Designing a nanobody against a Pseudomonadaceae integrase

The site on this Pseudomonadaceae integrase posed a mixed chemical problem. Its strands carried hydrophobic side chains beside acidic and basic ones, so a binder had to cover nonpolar surface without stranding charges or backbone polar groups away from water. All structures and outcomes described here were computed by comparing predicted interfaces, and none was measured.

Target sequence: MREALGLTPAIAVAPKQKPRSRATYTLVELSVRKKTGGAPFRFQHRSSSISKLTAQLEAEKAARKKGLDVWVVLDIQQISE

Starting nanobody: QVQLVETGGGSVQAGDSLTLSCAASERNSRINVMGWYRQVPGKEREPVAALSLLVLRLNYADSVEGRFTISRDNAKNTMYLRMSSLKPEDTAVYYCAAYERLDPHELYPYWGQGTQVTVSS

In silico complex, binder last:
Amino acid sequence: MREALGLTPAIAVAPKQKPRSRATYTLVELSVRKKTGGAPFRFQHRSSSISKLTAQLEAEKAARKKGLDVWVVLDIQQISE
Amino acid sequence: QVQLVETGGGSVQAGDSLTLSCAASERNSRINVMGWYRQVPGKEREPVAALSLLVLRLNYADSVEGRFTISRDNAKNTMYLRMSSLKPEDTAVYYCAAYERLDPHELYPYWGQGTQVTVSS
Repeated sequence: MREALGLTPAIAVAPKQKPRSRATYTLVELSVRKKTGGAPFRFQHRSSSISKLTAQLEAEKAARKKGLDVWVVLDIQQISE
Repeated sequence: QVQLVETGGGSVQAGDSLTLSCAASERNSRINVMGWYRQVPGKEREPVAALSLLVLRLNYADSVEGRFTISRDNAKNTMYLRMSSLKPEDTAVYYCAAYERLDPHELYPYWGQGTQVTVSS
């Protein structure tokens, strides 16, 4: 069985018809797992902060609010229009 | 294309040490996260250790903390897992993995082929 690589397909990939924001945001990608264990999976968080550290802390807090443990930070990138 | 090749697996006795190596075929500045995972037949692959250059952090699974050490030699493009005080429950196929950022929305996973570690009694 081919298990997850800590990643899951993003549902909101189709950027359909929403007017594009003209702002900078920071995209944080985490590998997370349920507290009961198991294979890690991908968790994305968008932050309006331009600080990578602030965005990382926000993302980790968001994952914890959903009852998830953070395994590793996969990526942090600033994105502009 | 990055290829990952694990070596160093084998059979040992409980209490012994082993060091696994994961050699990458090339240096790639877009790879900032690497790790070790393991799988026992009939169970899901589980994380063992991870190294992030993005946040300069090492993470270990609770079951191996204090016994295993992850490290990297940039000159050789090689990551290591030093395993000490091995227990029979550490018996598994060990895989290395790396993630490359291709664009803002795509992380591409690379996996090695796996190396068997067997710890007897």

Residues are numbered sequentially along each chain, not by an antibody scheme, and belong to the binder unless assigned to the target. Each round edited the incumbent, the best design so far.

In the starting model, Val33 in CDR1, Ala50 and Asn59 in CDR2, and Tyr99 and Leu107 in CDR3 together covered target Trp71, Val72 and Leu74. Arg101 in CDR3 paired with target Asp75.

Round 1 tried p.Leu54Thr + p.Val55Ile + p.Asp103Ser + p.Pro109Gln, and predicted binding was reduced. In CDR2, Leu54 had rested against target Asp75, which Thr54 only grazed, while Ile55 settled against target Val73. In CDR3, the Ser103 backbone hydrogen-bonded to target Arg42, and position 109 still had no lasting contact. The binder shifted, gaining hydrogen bonds from Tyr99 but losing some packing and the salt bridge from Arg57 to target Glu60. No single edit could be blamed.

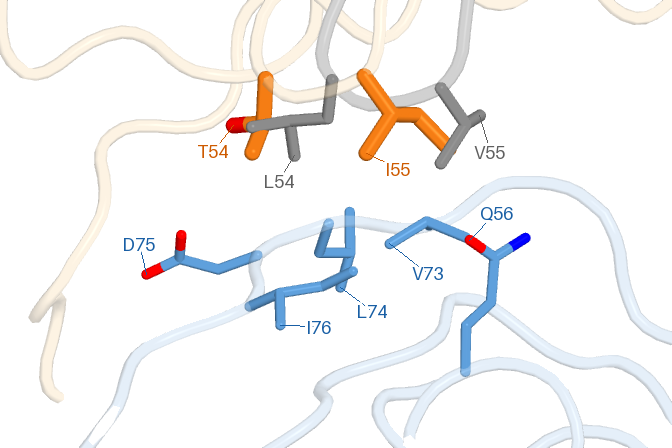
The edits p.Leu54Thr + p.Val55Ile are shown near target Val73, Asp75 and Ile76, with old side chains gray, new ones orange and target residues blue. These views use one predicted model apiece and draw its polar contacts as dashes; the text follows the consensus of the predictions, so the two can differ.

Round 2 made p.Leu54Trp, which was predicted to weaken binding greatly. Leucine had lain against target Asp75, but with tryptophan the binder could not be placed reliably. The large, rigid indole was probably too bulky for this spot beside the strand.

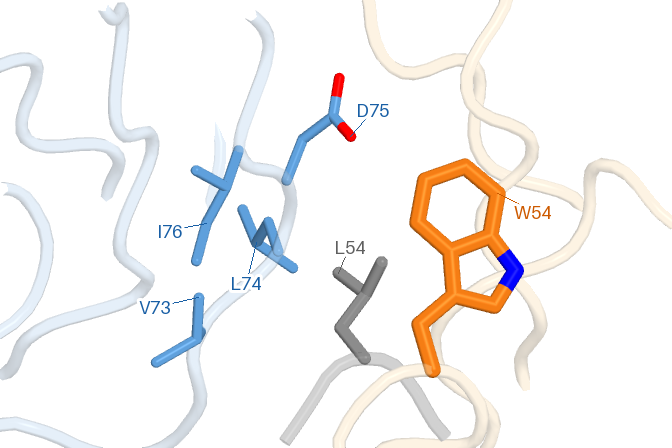
The p.Leu54Trp variant is laid onto the earlier pose beside target Val73 through Ile76.

Round 3 combined p.Ser52Ala + p.Leu54Gln in CDR2 and ranked worse. Ser52 had lightly brushed target Val72 and Val73, and the variant's contacts were too uncertain to read. Removing a hydroxyl near the strand, or replacing leucine with a flexible polar side chain, could each have contributed.

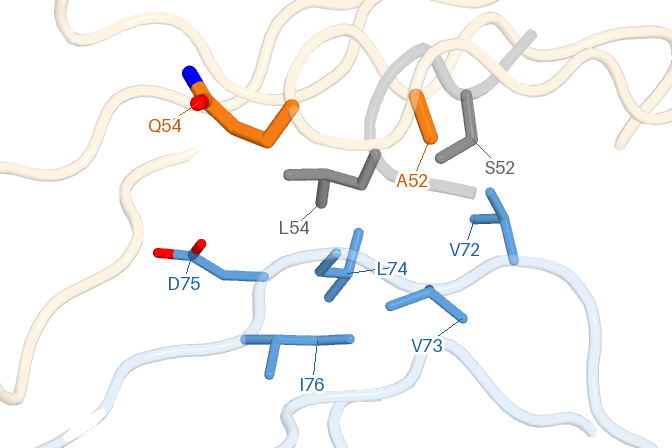
The edits p.Ser52Ala + p.Leu54Gln appear with target Val72 through Ile76.

In round 4, p.Val33Ile had a strongly negative predicted effect. Val33 had nestled against target Val72 and Leu74, and no dependable complex emerged with isoleucine. Since the edit kept the hydrophobic character and added just one carbon, the result suggested a close fit with little spare room.

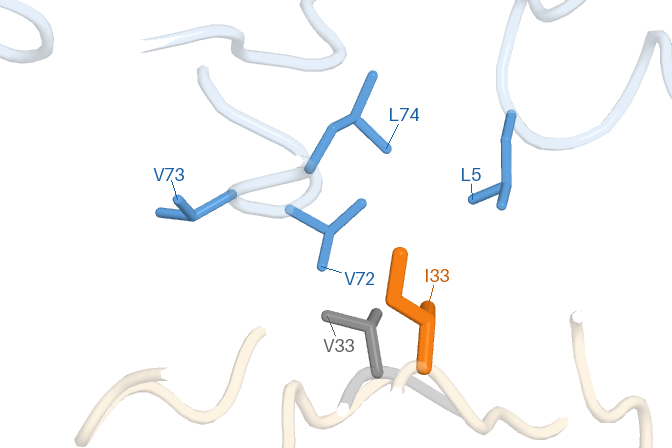
The edit p.Val33Ile is shown among target Leu5, Val72, Val73 and Leu74.

Round 5 introduced p.Ser52Phe, and the modelled interface deteriorated sharply. The small serine had sat at the edge of target Val72 and Val73, whereas the variant had no well-defined placement. A phenyl ring there may have held CDR2 away from the strand.

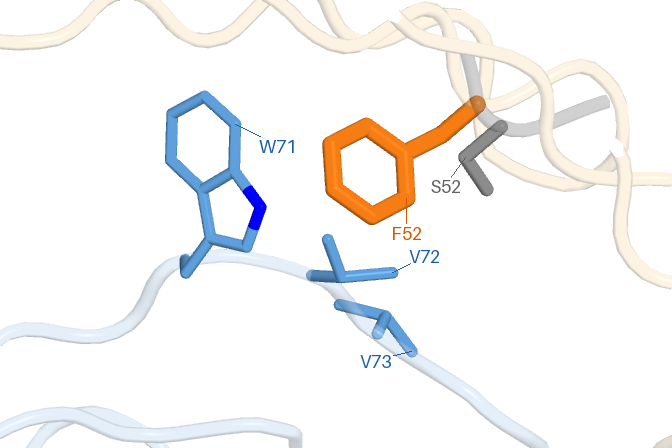
The edit p.Ser52Phe is drawn beside target Trp71, Val72 and Val73.

Round 6 tested p.Ala50Gly + p.Ser52Ala + p.Leu107Met + p.Pro109Gln and ranked far worse. Ala50 had contacted target Trp71 and Val72, and Leu107 had leaned on target Glu29, Leu74 and Asp75. Glycine removed a packing methyl group and methionine added flexibility, both plausible costs, but the new complex was too uncertain to confirm either.

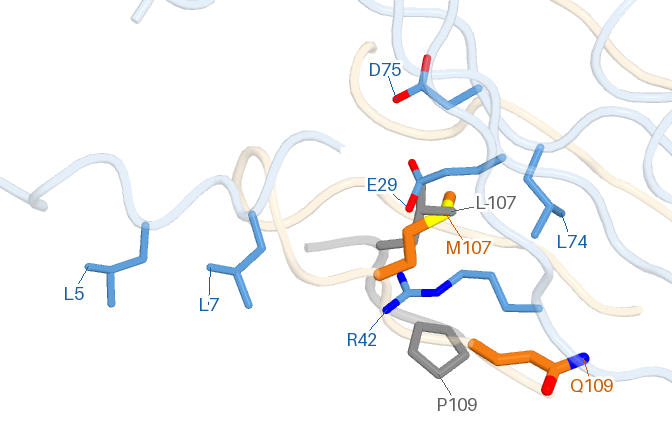
The edits p.Leu107Met + p.Pro109Gln appear with target Glu29, Arg42, Leu74 and Asp75.

Round 7 paired p.Leu54Thr + p.Pro109His, and predicted binding was improved, making this the incumbent. Thr54 kept leucine's contact with target Asp75, added packing against target Ile76 and hydrogen-bonded to the backbone of target Leu74. His109 only skimmed target Arg42, while framework Tyr37 gained contact with target Pro40. The contacts pointed to position 54, although the edits were not separated and the same threonine had fitted loosely in round 1. The Arg57 salt bridge disappeared again, suggesting that it was dispensable.

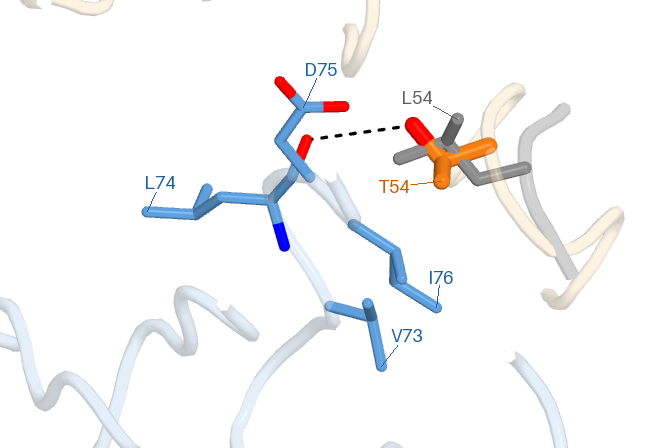
The edit p.Leu54Thr is shown against target Val73 through Ile76.

Round 8 applied p.Asn32Thr + p.Val55Ile + p.Tyr99Asp + p.Glu106Ile, and predicted binding was greatly reduced. Position 32 in CDR1 lost its hydrogen bond to target Asp75, Ile55 added contact with that residue, and Ile106 hardly reached the target. Asp99 exchanged tyrosine's packing against target Leu74 for a salt bridge to target Arg42. The binder moved, bringing Arg101 close to that same positive residue and pulling Val33 off target Val72. The new charge pair apparently could not repay the lost hydrophobic cover and added repulsion.

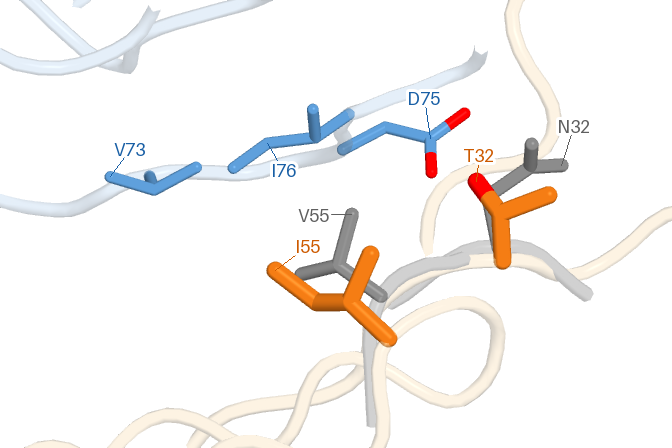
The edits p.Asn32Thr + p.Val55Ile appear near target Val73, Asp75 and Ile76, with the old binder laid onto the new pose.

Round 9 brought p.Asn32Leu + p.Tyr99Ala + p.Arg101Leu + p.Leu107Lys, with a strongly negative predicted effect. In the incumbent, Arg101 bridged target Glu29 and Asp75, Asn32 bonded to the latter, and Tyr99 and Leu107 covered target Leu74. No trustworthy arrangement was found for the variant, perhaps because both the acids and the hydrophobic patch lost suitable partners.

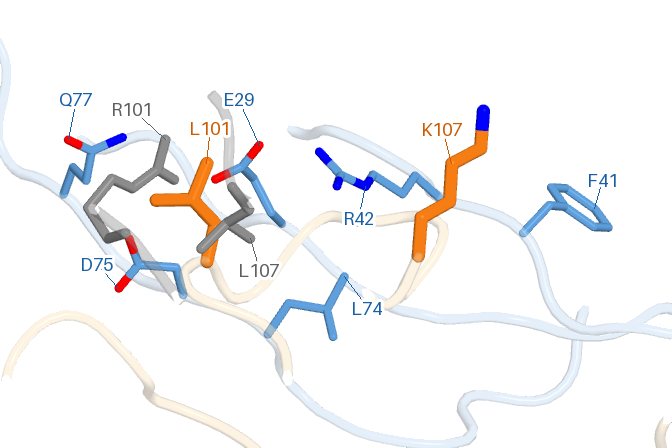
The edits p.Arg101Leu + p.Leu107Lys are overlaid on the earlier pose near target Glu29, Arg42, Leu74 and Asp75.

Round 10 made p.Ala50Ile + p.Ser52Asp + p.Arg101His + p.Leu107Gln and ranked far worse, leaving the binding geometry unresolved. The incumbent's Ser52 hydrogen-bonded to the backbone of target Val73, where a carboxylate might be costly to bury. Ile50 may have crowded target Trp71, while a mostly neutral histidine and a polar glutamine were unlikely substitutes for arginine's charge and leucine's packing.

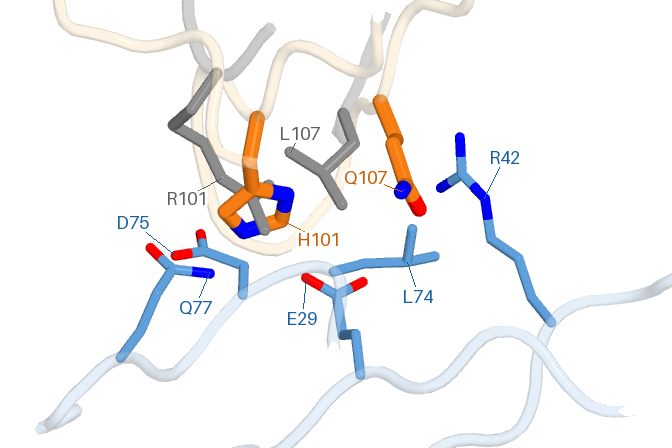
The edits p.Arg101His + p.Leu107Gln are laid onto the earlier pose beside target Glu29, Arg42, Leu74 and Asp75.

In round 11, p.Tyr99Met + p.Leu107Tyr was predicted to weaken binding severely. Both original residues had touched target Leu74, and the Leu107 backbone had hydrogen-bonded to target Arg42. The replacements still offered nonpolar surface but gave no credible complex, hinting that shape mattered as well as hydrophobicity.

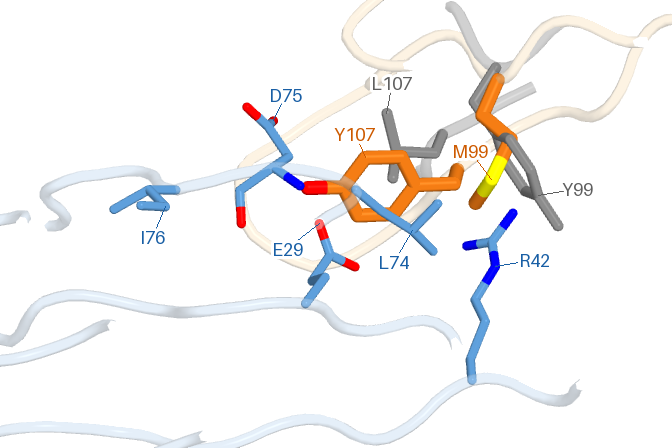
The p.Tyr99Met + p.Leu107Tyr variant is placed on the earlier pose near target Arg42, Leu74 and Asp75.

Round 12 tried p.Arg101Leu + p.Leu107Tyr, and the modelled interface deteriorated greatly. Leucine could not reproduce the salt bridges to target Glu29 and Asp75, and tyrosine may have fitted poorly against target Leu74. With the binder's position uncertain, both explanations remained open.

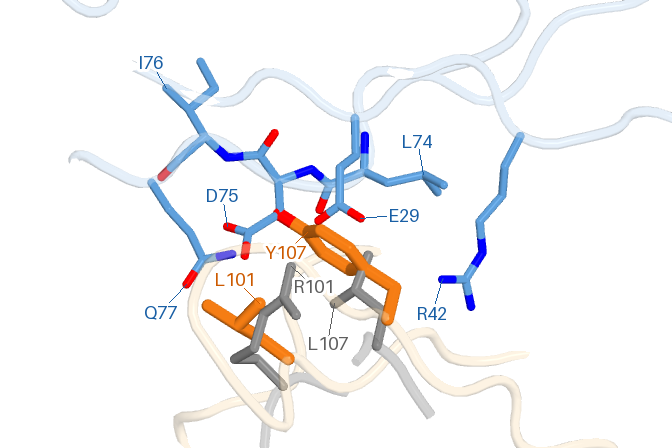
The p.Arg101Leu + p.Leu107Tyr variant is superimposed on the earlier pose beside target Glu29, Leu74 and Asp75.

Round 13 combined p.Ala50Gly + p.Asn59Met + p.Arg101His + p.Pro104His, and predicted binding was much reduced. Asn59 had hydrogen-bonded to the backbone of target Trp71, and the backbone of Pro104 in CDR3 to target Gln77. The new contacts could not be established. Losing the amide at 59, the methyl at 50, the charge at 101 or proline's rigidity could all have hurt.

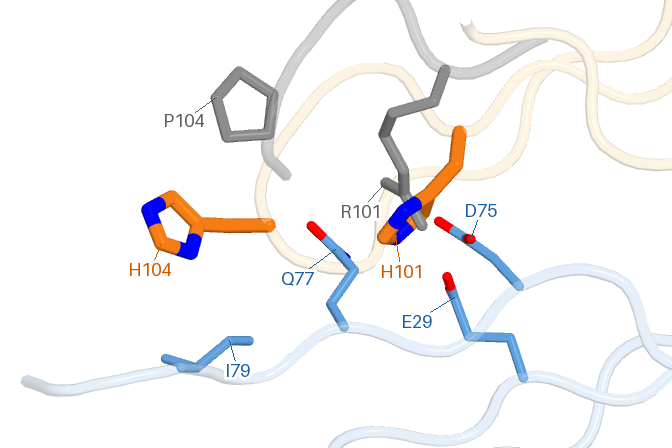
The edits p.Arg101His + p.Pro104His are laid onto the earlier pose near target Glu29, Asp75, Gln77 and Ile79.

Round 14 introduced p.Asn59Asp, which ranked far worse. Asp59 still lay against target Trp71 but lost the hydrogen bond to its backbone. Asparagine's amide can donate a hydrogen bond and aspartate's carboxylate cannot, which probably explained the loss. Elsewhere, Thr54 and Leu107 lost their hydrogen bonds and Arg101 approached target Arg42. The return of the Arg57 salt bridge did not compensate.

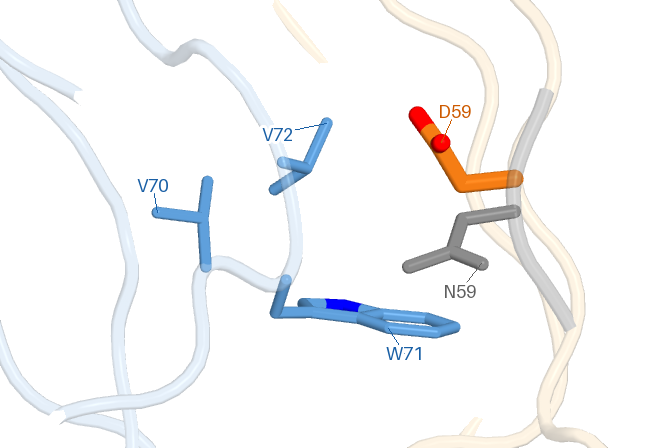
The edit p.Asn59Asp is shown with target Val70, Trp71 and Val72.

In round 15, p.Leu107Asp had a large negative predicted effect. Leucine had covered target Leu74, and the variant found no convincing position. Aspartate presumably removed that cover while placing negative charge near target Glu29 and Asp75.

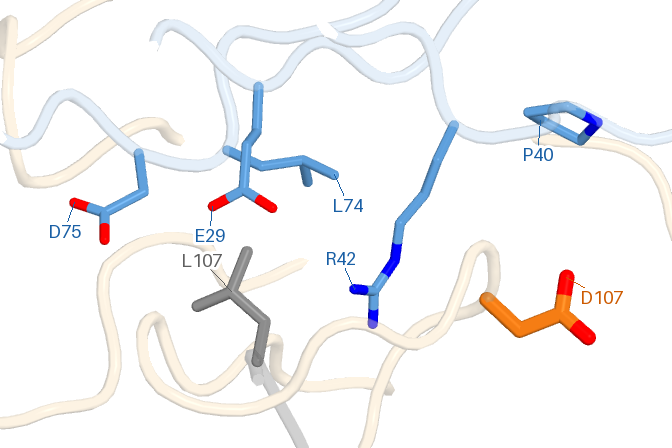
The p.Leu107Asp variant is overlaid on the earlier pose beside target Glu29, Arg42, Leu74 and Asp75.

Round 16 made p.Thr54Val, which was predicted to strengthen binding and was carried forward. Valine has nearly threonine's shape, with a methyl replacing the hydroxyl. It gave up the hydrogen bond to the backbone of target Leu74 but kept the packing against target Asp75 and Ile76. This suggested that a compact branched shape mattered more than the hydroxyl, whose bond may not have repaid the cost of leaving water.

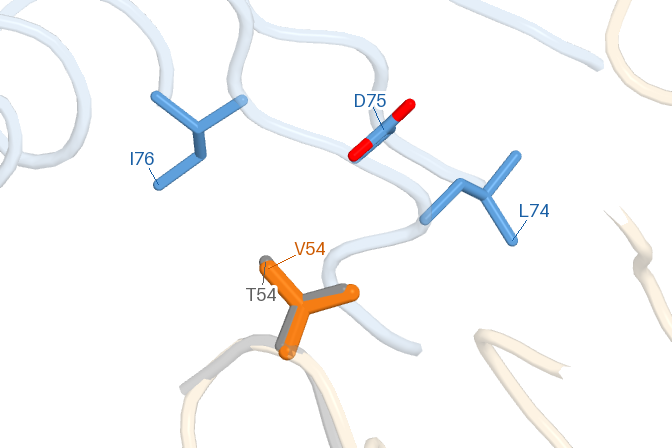
The edit p.Thr54Val appears beside target Leu74, Asp75 and Ile76.

Round 17 tested p.Arg101Ile, and predicted binding was sharply reduced. Ile101 touched target Leu74 and Asp75, but the salt bridges to target Glu29 and Asp75 were gone. The binder shifted, losing hydrogen bonds from Glu44 to target Ala39 and from Leu107 to target Arg42. This isolated edit implied that nonpolar packing could not replace arginine's charge pairing.

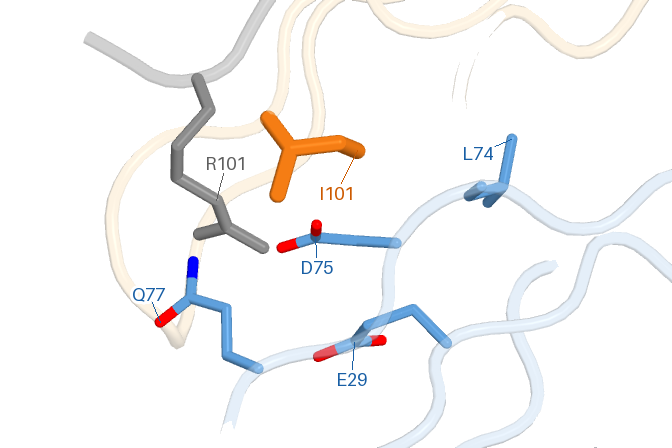
The edit p.Arg101Ile is drawn with target Glu29, Leu74, Asp75 and Gln77.

Round 18 applied p.Asn32Thr + p.Val55Ile + p.Pro104Arg + p.Tyr108Glu, and the modelled interface improved, so these edits were kept. Thr32 retained asparagine's hydrogen bond to the backbone of target Leu74 and rested against target Asp75 instead of bonding to it. Ile55 extended its packing from target Val73 to Gln56. Pro104 had only grazed target Gln77 in the incumbent, whereas Arg104 bonded to it through the main chain, lay against target Ile79 and hydrogen-bonded to the backbone of target Ser80. Glu108 lost tyrosine's faint contact with target Arg42. Arg104 was a plausible contributor, but no edit was isolated. Thr32 and Ile55 had also appeared in round 8, showing how much the accompanying edits mattered.

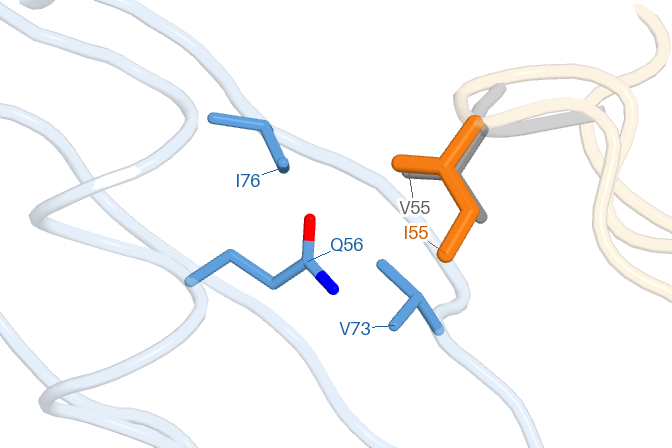
The edit p.Val55Ile is shown with target Gln56, Val73 and Ile76.

The round 18 design was the best overall and ranked far better than the start, with a confidently predicted interface. It carried p.Asn32Thr + p.Leu54Val + p.Val55Ile + p.Pro104Arg + p.Tyr108Glu + p.Pro109His.

Final nanobody: QVQLVETGGGSVQAGDSLTLSCAASERNSRITVMGWYRQVPGKEREPVAALSLVILRLNYADSVEGRFTISRDNAKNTMYLRMSSLKPEDTAVYYCAAYERLDRHELEHYWGQGTQVTVSS

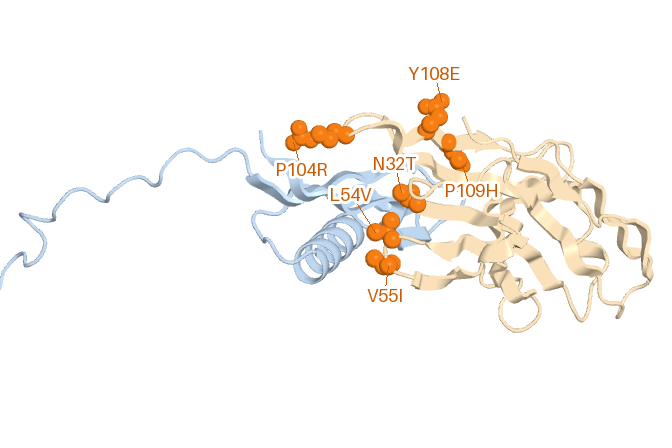
The whole final complex is shown with the target pale blue, the binder pale orange and side chains that differ from the start as orange spheres.

The predictions favored a binder that followed the target strand from Trp71 to Ser80, covering its side chains and bonding to its backbone. Close packing came from compact residues at Val33, Ala50 and Val54, supported by Ile55, while Tyr99 and Leu107 covered target Leu74. Hydrogen bonds to the strand came from Thr32, a small hydroxyl at Ser52, an amide at Asn59, and Arg104. Arg101 supplied a long positive side chain for target Glu29 and Asp75, and framework Tyr37, Glu44 and Pro47 met the target loop at Ala39 and Pro40.

The predictions disfavored extra bulk at binder positions 33 and 52, a large ring at 54, aspartate at 59 or 107, and loss of the arginine at 101. They favored keeping those closely fitted contacts, with a small branched hydrophobic residue at 54 and a positive charge facing the target's acids.